A phenylalanine sits on a helix near the start of our target, flanked by a tyrosine and a stretch of aliphatic side chains. The protein is the ParE toxin of a parDE type II toxin-antitoxin system from Chitinophagaceae, and our partner for it is a 91-residue minibinder.

Here is the target: MQINYTTDAFYALIQLVNYIESKNTQGAGLRWLSRFEKFLERKLKSASQIKLCNNIAFQQLNLRCIYFNEWIVAFSVYEDSVLIEALLHKSRISD

And here is the starting binder: MARRRRRRRRRRRLNKKLKKELKDRYRKGKKRYGNDKKALKDLIELFKRLLKIFENSVKNADDEIKKEAKDFFEDFRDELEEALEEAEKRD

This is the structural model for those sequences.
Amino acid sequence: MQINYTTDAFYALIQLVNYIESKNTQGAGLRWLSRFEKFLERKLKSASQIKLCNNIAFQQLNLRCIYFNEWIVAFSVYEDSVLIEALLHKSRISD
Amino acid sequence: MARRRRRRRRRRRLNKKLKKELKDRYRKGKKRYGNDKKALKDLIELFKRLLKIFENSVKNADDEIKKEAKDFFEDFRDELEEALEEAEKRD
């Protein structure tokens, strides 16, 4: 299963890992990214079985959601890949 | 026709913003860590990983997007490898 990002989602990833690096010890961003990528690999093996997001706007866009700590990962499923379309803090979204 | 040109222009602007963000964030971190060899190596590895994610995400894009991104990948990867060599020479 290949995991891809839209430009907007990747931009959010860059901002998030650099924020973590700036607020913690050096190397914190790299360690967070490593944990995040392992989480994605584990959870998205069964991506097509994950239900649509509870948020109505994401649901109408046919997006599925998983949660890593306080972060929401919204994605869509294709034949041989997953496209991550949004990465945001759970406090910035409501059901 | 106008919609296709407009979509292509929007896509190019988004890619330009992304390239700039990657480079700006890396260079800010490099300046912050300066002579700290371990911190600099960790930073370089972080951006090598981000660059790889970006590269993988565009390899299935249309030919125009892939072509524009290729020069950036090569240039930024070279910048990261050169910085790694410089860091290896420091005590």

Every structure and every binding effect we discuss is computed, with nothing measured at the bench.

The binder lays two helices against the toxin. From the first, Leu18 and Leu22 meet target Phe10 and Ile14. From the second, Leu50, Ile53 and Phe54 also gather around Phe10, while Leu46 lies against target Val17, Leu30 and Leu33. Each design alters the running best, which at the outset is this starting binder.

Let me flag E21A with R49S: predicted to be far looser than the running best. Binder position 21, on the first helix, still touches target Tyr11 as alanine. On the second helix, Arg49 forms a salt bridge with target Glu37, whereas serine only grazes Leu30 and Leu33. Losing that long, charged side chain plausibly contributes, though the two changes can't be separated.

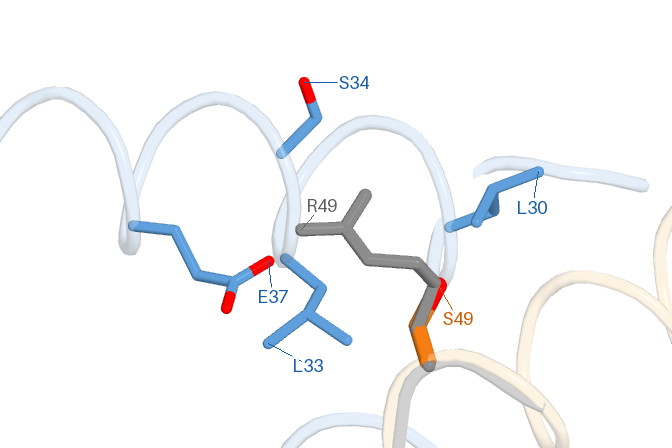
R49S near target Leu30, Leu33, Ser34 and Glu37, with the old side chain gray, the new one orange and the target's residues blue. These views use one predicted model apiece and draw its polar contacts as dashes; the text follows the consensus of the predictions, so the two can differ.

In the variant with N56S and K59S, predicted binding is about as strong as in the running best. Late in the second helix, Asn56 has a backbone hydrogen bond to target Gln2, and serine bonds to Asn4 instead. Lys59 hardly reaches Gln2, so its replacement gives up little. This edge appears tolerant, and we keep the starting binder.

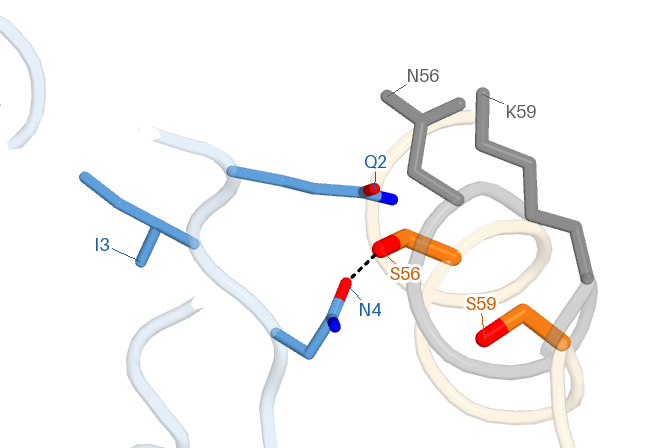
N56S and K59S beside target Gln2, Ile3 and Asn4.

Binding after Y33H and A39M is predicted to be weaker. Binder Tyr33, on the first helix, hydrogen bonds to target Glu21 and rests on Gln26. The shorter histidine keeps only the Gln26 contact. Methionine at 39, though larger than alanine, makes less contact with that same loop glutamine. Packing also shifts elsewhere, so the missing hydrogen bond is just one candidate cause.

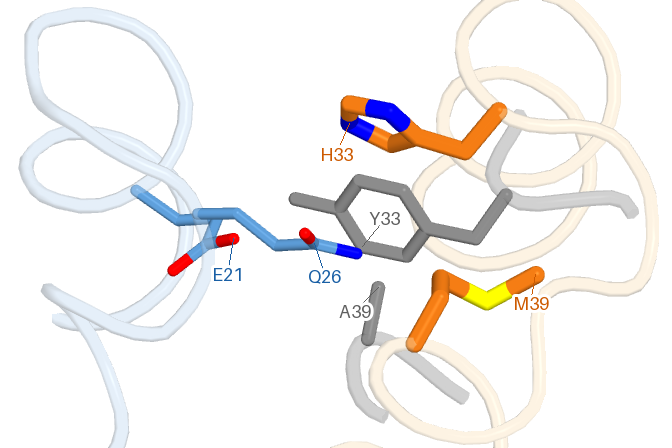
Y33H and A39M with target Glu21 and Gln26.

Here's my read of the prediction for F47Y with L50F: no real difference in affinity. Tyrosine's hydroxyl turns a glancing contact with target Asn18 into a hydrogen bond. Phenylalanine at 50 keeps leucine's partners, target Phe10 and Leu33, and adds Ile14 and Val17. But binder Asp42 leaves target Gly27, and Ile53 leaves Leu33. Perhaps gains and losses cancel; neither change is kept.

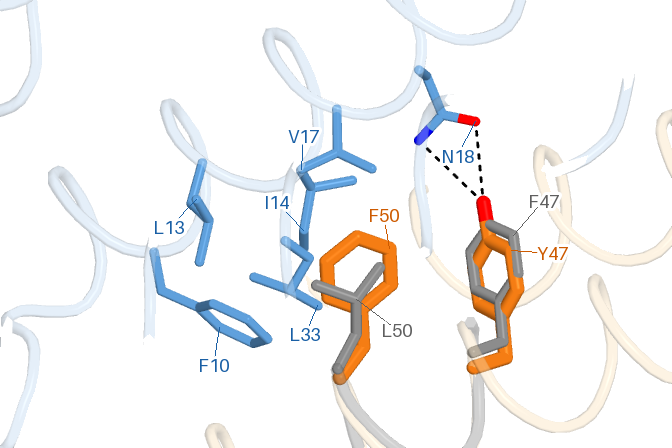
L50F and F47Y among target Phe10, Ile14, Val17, Asn18 and Leu33.

Putting D36L, K59D and N60Q in the binder produces much looser predicted binding than the running best. Asp36, in the loop between the helices, hydrogen bonds to target Gln26, which a leucine side chain cannot do. Lys59 and Asn60 only brush the start of the target chain. The variant has no reliable placement, so we can't trace the loss to any contact.

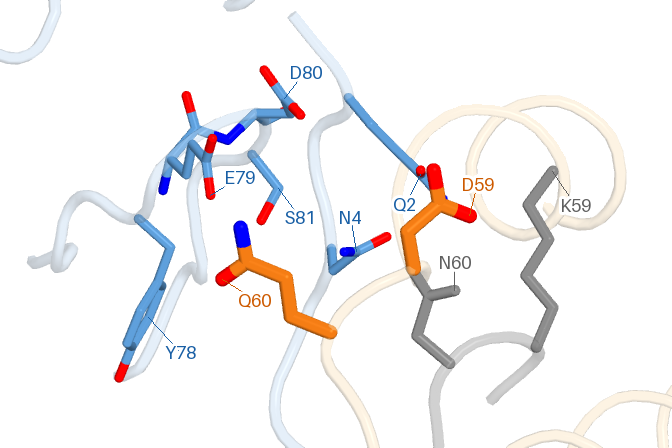
K59D and N60Q laid onto the earlier design's pose, near target Gln2, Asn4 and Tyr78 through Ser81.

The variant with R11V, L14M and G29F should, by prediction, bind more tightly than the running best. All three sit on the first helix. Position 11 has no lasting target contact either way. Methionine at 14 keeps leucine's contact with target Thr7 and reaches Tyr11 too. Where Gly29 offers no side chain, phenylalanine lies across target Asn18, Glu21 and Ser22. Covering extra surface may explain the gain, but the credit is shared. This becomes the running best, with all three changes carried forward.

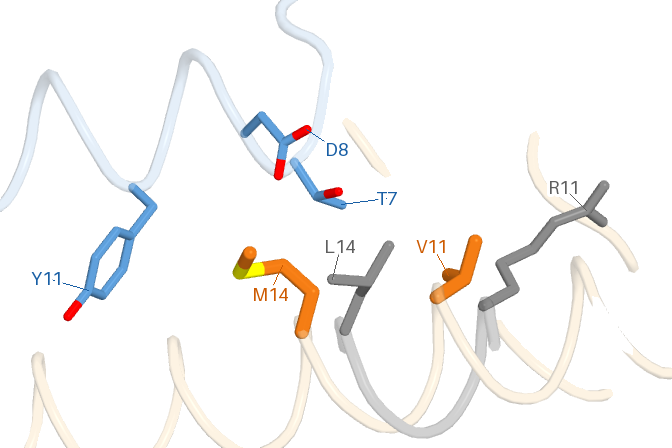
L14M and R11V near target Thr7, Asp8 and Tyr11.

Now I flag E21S with R25Y: likely looser than the running best, according to the prediction. Serine at binder position 21 touches target Ile14 rather than Tyr11. Tyrosine at 25 keeps arginine's contact with Asn18 and adds Val17. Although binder Arg32 gains hydrogen bonds to the target backbone, Phe29 comes away from target Asn18 and Glu21. The new ring may be disturbing its neighbor a turn away.

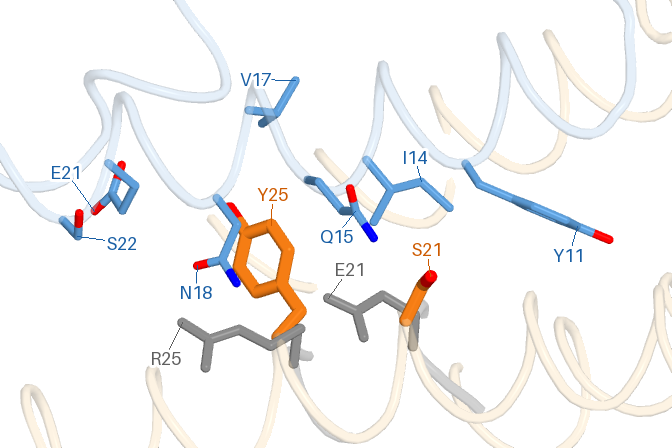
R25Y and E21S facing target Tyr11, Ile14, Val17 and Asn18.

In the variant with F29L, L46I and F47M, the modelled association is far weaker than in the running best, and no dependable arrangement emerges. The changes remove the ring covering target Asn18, Glu21 and Ser22, along with Phe47's light touch on Asn18. They also reshape Leu46, which nestles among target Val17, Gly29, Leu30 and Leu33. All the replacements are hydrophobic, which suggests that shape matters too.

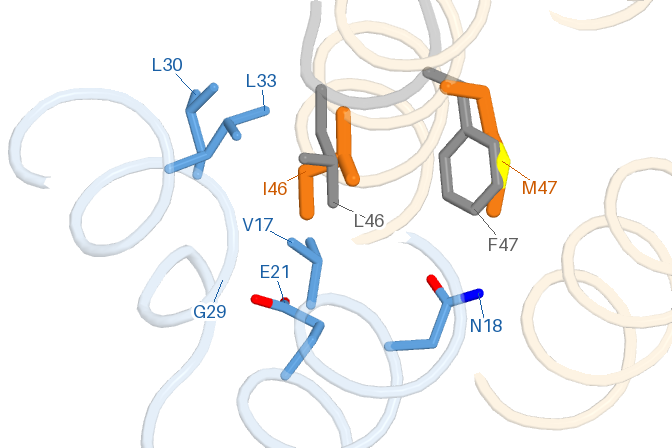
L46I and F47M near target Val17, Asn18, Gly29, Leu30 and Leu33.

Binding after L18Y and R49H is predicted to be much weaker. In the running best, Leu18 fits against target Thr7, Phe10 and Tyr11, where tyrosine may be too bulky. Arg49 rests on target Leu30, hydrogen bonds to Ser34 and pairs with Glu37; histidine is shorter and mostly uncharged. Both explanations are inferences, since this variant can't be placed with confidence.

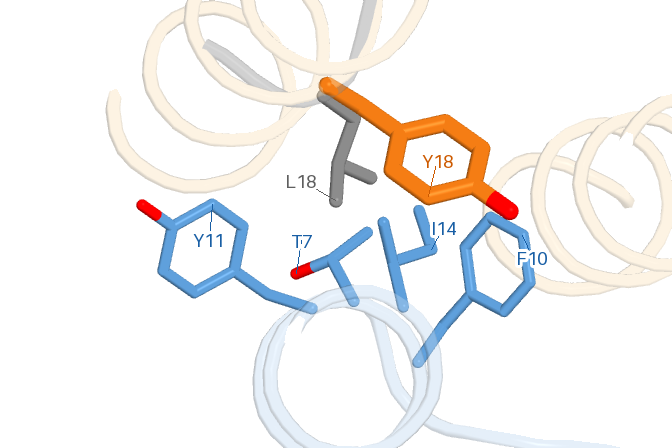
L18Y laid onto the earlier design's pose, beside target Thr7, Phe10, Tyr11 and Ile14.

My read on R32D, D36K and A39V is a large predicted loss in affinity. Binder positions 32 and 36 give up faint contacts with target Ser22 and Gln26, respectively. Valine at 39 meets Gln26 just as alanine does, and binder Leu50 slips off target Leu33. These small differences don't explain so large a drop, though two charge reversals might unsettle the binder's turn.

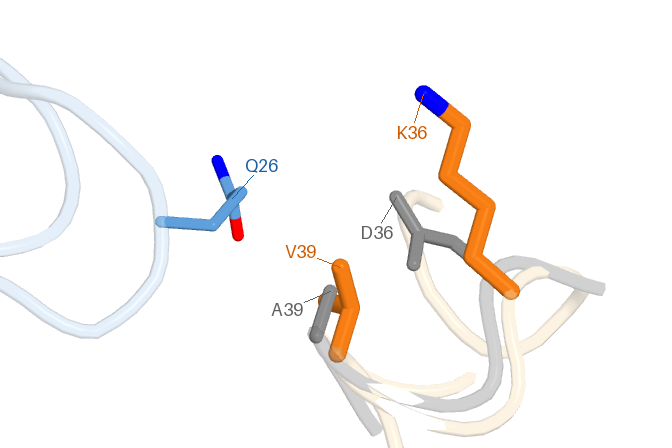
A39V and D36K around target Gln26.

Introducing E21L, E45K and R49N produces looser computed binding than the running best. Leucine at 21 adds target Ile14 to its Tyr11 contact, and lysine at 45 rests on Leu30 as glutamate does. Asparagine at 49, however, loses arginine's links to target Ser34 and Glu37. The added hydrophobic contact seems insufficient to offset what is given up.

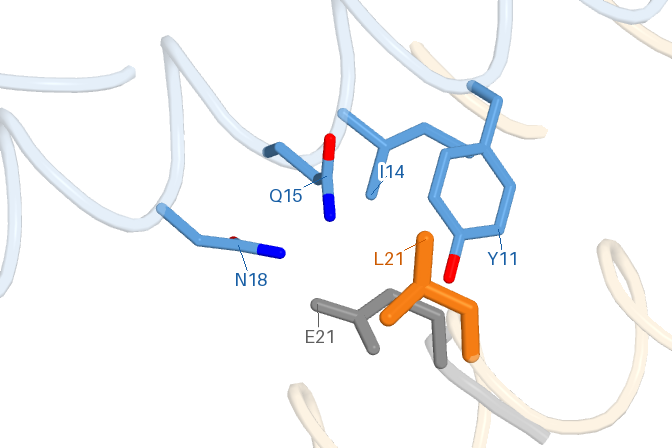
E21L with target Tyr11, Ile14, Gln15 and Asn18.

The variant with R32K and I53N is expected to bind far less tightly than the running best, and it finds no convincing position on the target. The change at 32 preserves the charge of a residue that only skims target Ser22. Ile53, though, sits against target Tyr5, on a strand, and Phe10. I suspect a polar amide is a poor partner for those rings.

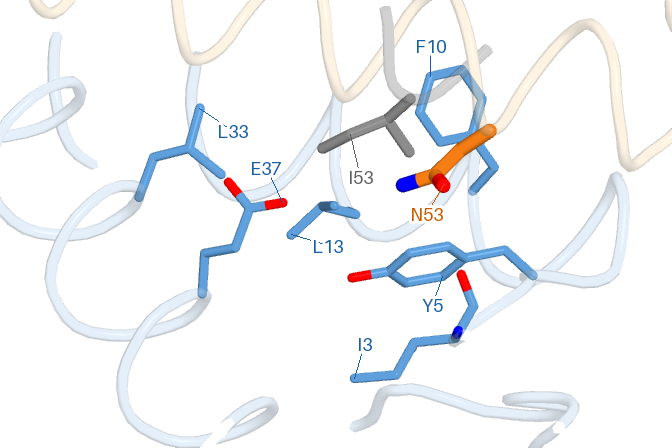
I53N among target Tyr5, Phe10, Leu13 and Leu33.

I flag E45Q, L46F and I53M as much looser in prediction than the running best. Along the second helix, these neutralize a residue resting on target Leu30, enlarge the leucine between Val17 and Leu33, and replace the branched side chain against Tyr5 and Phe10 with a flexible one. Crowding or poorer fit could be responsible, but there is no trustworthy complex to inspect.

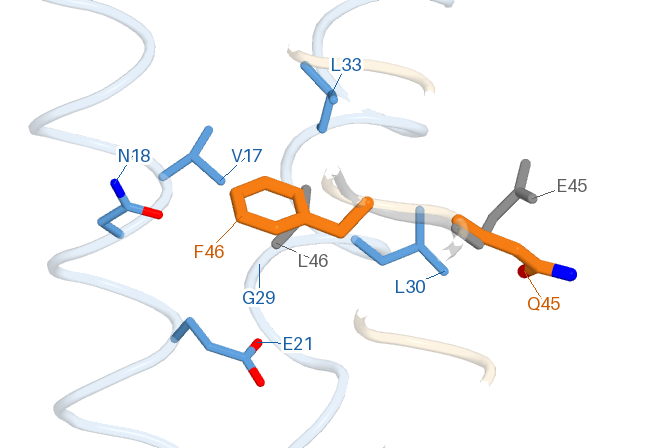
L46F and E45Q laid onto the earlier design's pose, near target Val17, Gly29, Leu30 and Leu33.

In the variant with L50W and F54V, the predicted hold on the target is far weaker than in the running best. Both original residues touch target Phe10, and Leu50 also meets Leu33. We have seen position 50 accept phenylalanine, so tryptophan may exceed the available room, or valine may leave a gap at 54. With the variant's placement uncertain, both possibilities stay open.

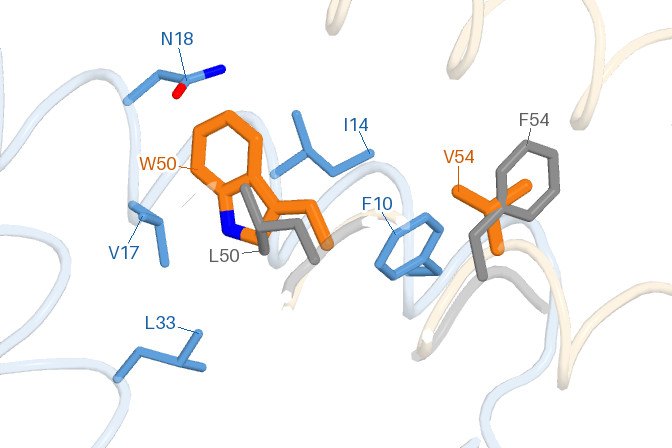
L50W and F54V laid onto the earlier design's pose, near target Phe10, Ile14, Val17 and Leu33.

Binding after R49K and K59G is computed to be much weaker. Lysine keeps the salt bridge to target Glu37 but lacks arginine's hydrogen bond to Ser34. The first helix also loses contacts with target Thr7 and Tyr11, despite some new packing on Leu13 and Ile14. Positive charge at 49 may therefore not be enough, although glycine at the marginal position 59 could also loosen the second helix.

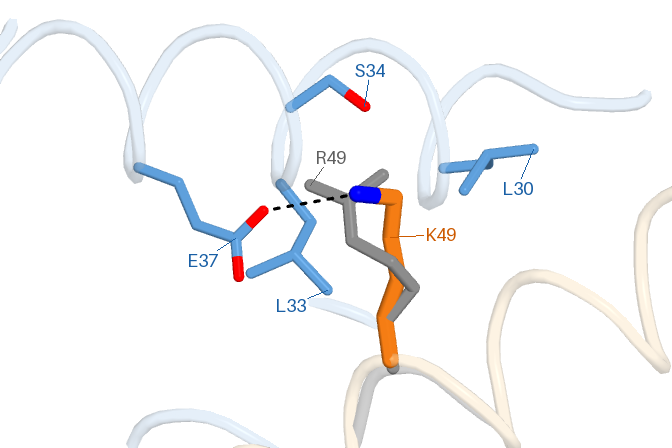
R49K with target Leu30, Leu33, Ser34 and Glu37.

Here's my read on N15H with L18I: a predicted gain in affinity. Position 15 just brushes target Thr7 before and after. Isoleucine at 18 keeps target Phe10 and Tyr11 but trades Thr7 for Ile14. That more hydrophobic partner may suit it better, though histidine's part isn't isolated. Both changes go forward into the new running best.

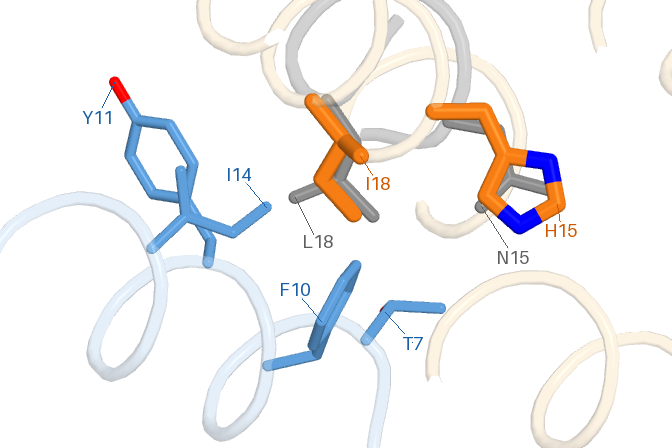
L18I and N15H beside target Thr7, Phe10, Tyr11 and Ile14.

Making R10K, E21A and I53L in the binder produces looser predicted binding than the running best. Binder position 10 makes no stable target contact with either side chain. Glu21 now leans on target Ile14, which alanine only grazes. Leucine at 53 retains target Phe10 but lets go of Tyr5, suggesting that isoleucine's branching helps it span both rings.

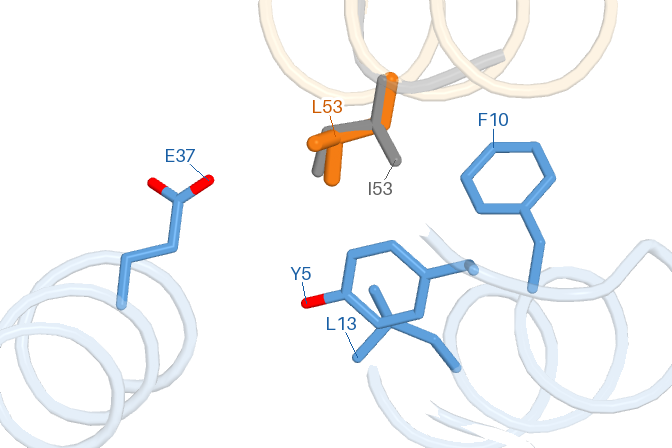
I53L near target Tyr5, Phe10, Leu13 and Glu37.

The best design overall carries R11V, L14M, N15H, L18I and G29F, all on the first helix, and is predicted to bind far better than the start.

Here is its sequence: MARRRRRRRRVRRMHKKIKKELKDRYRKFKKRYGNDKKALKDLIELFKRLLKIFENSVKNADDEIKKEAKDFFEDFRDELEEALEEAEKRD

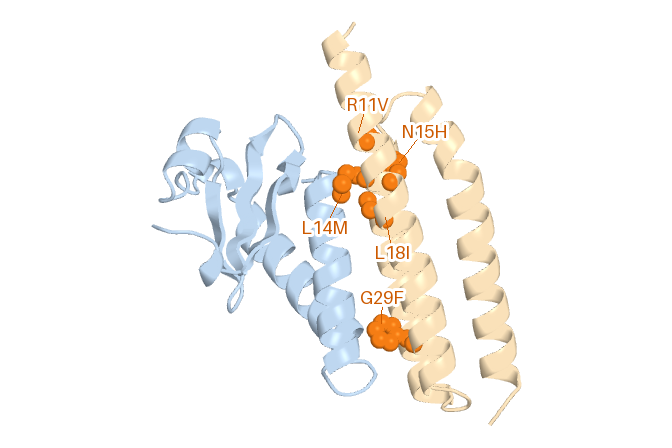
The whole final complex, with the target pale blue, the binder pale orange and the side chains that differ from the start as orange spheres.

So what does this target want? Remembering that changes always came in groups, the predictions favor a closely fitted hydrophobic center. Binder Ile18, Ile53 and Phe54 surround target Phe10, with Leu22 on Ile14. Leu46 fills the patch by target Val17, Leu30 and Leu33, and position 50 takes leucine or, alongside Tyr47, phenylalanine. The favored first helix extends this coverage, with Met14 against target Thr7 and Tyr11, and Phe29 over Asn18, Glu21 and Ser22.

Around that center, the predictions favor long side chains with polar tips: Arg49 for target Ser34 and Glu37, Tyr33 for target Glu21, and the binder's own Glu21 beside target Ile14. Positions 56 and 59 appear to tolerate serine.

They argue against replacing Arg49, even with lysine, and against reshaping Leu46 or Ile53. They also counsel caution with tyrosine at 18, tryptophan at 50 and charge reversals around the binder's turn. On this surface, adding contacts does not by itself improve predicted binding; the favored designs add them while keeping these anchors in place.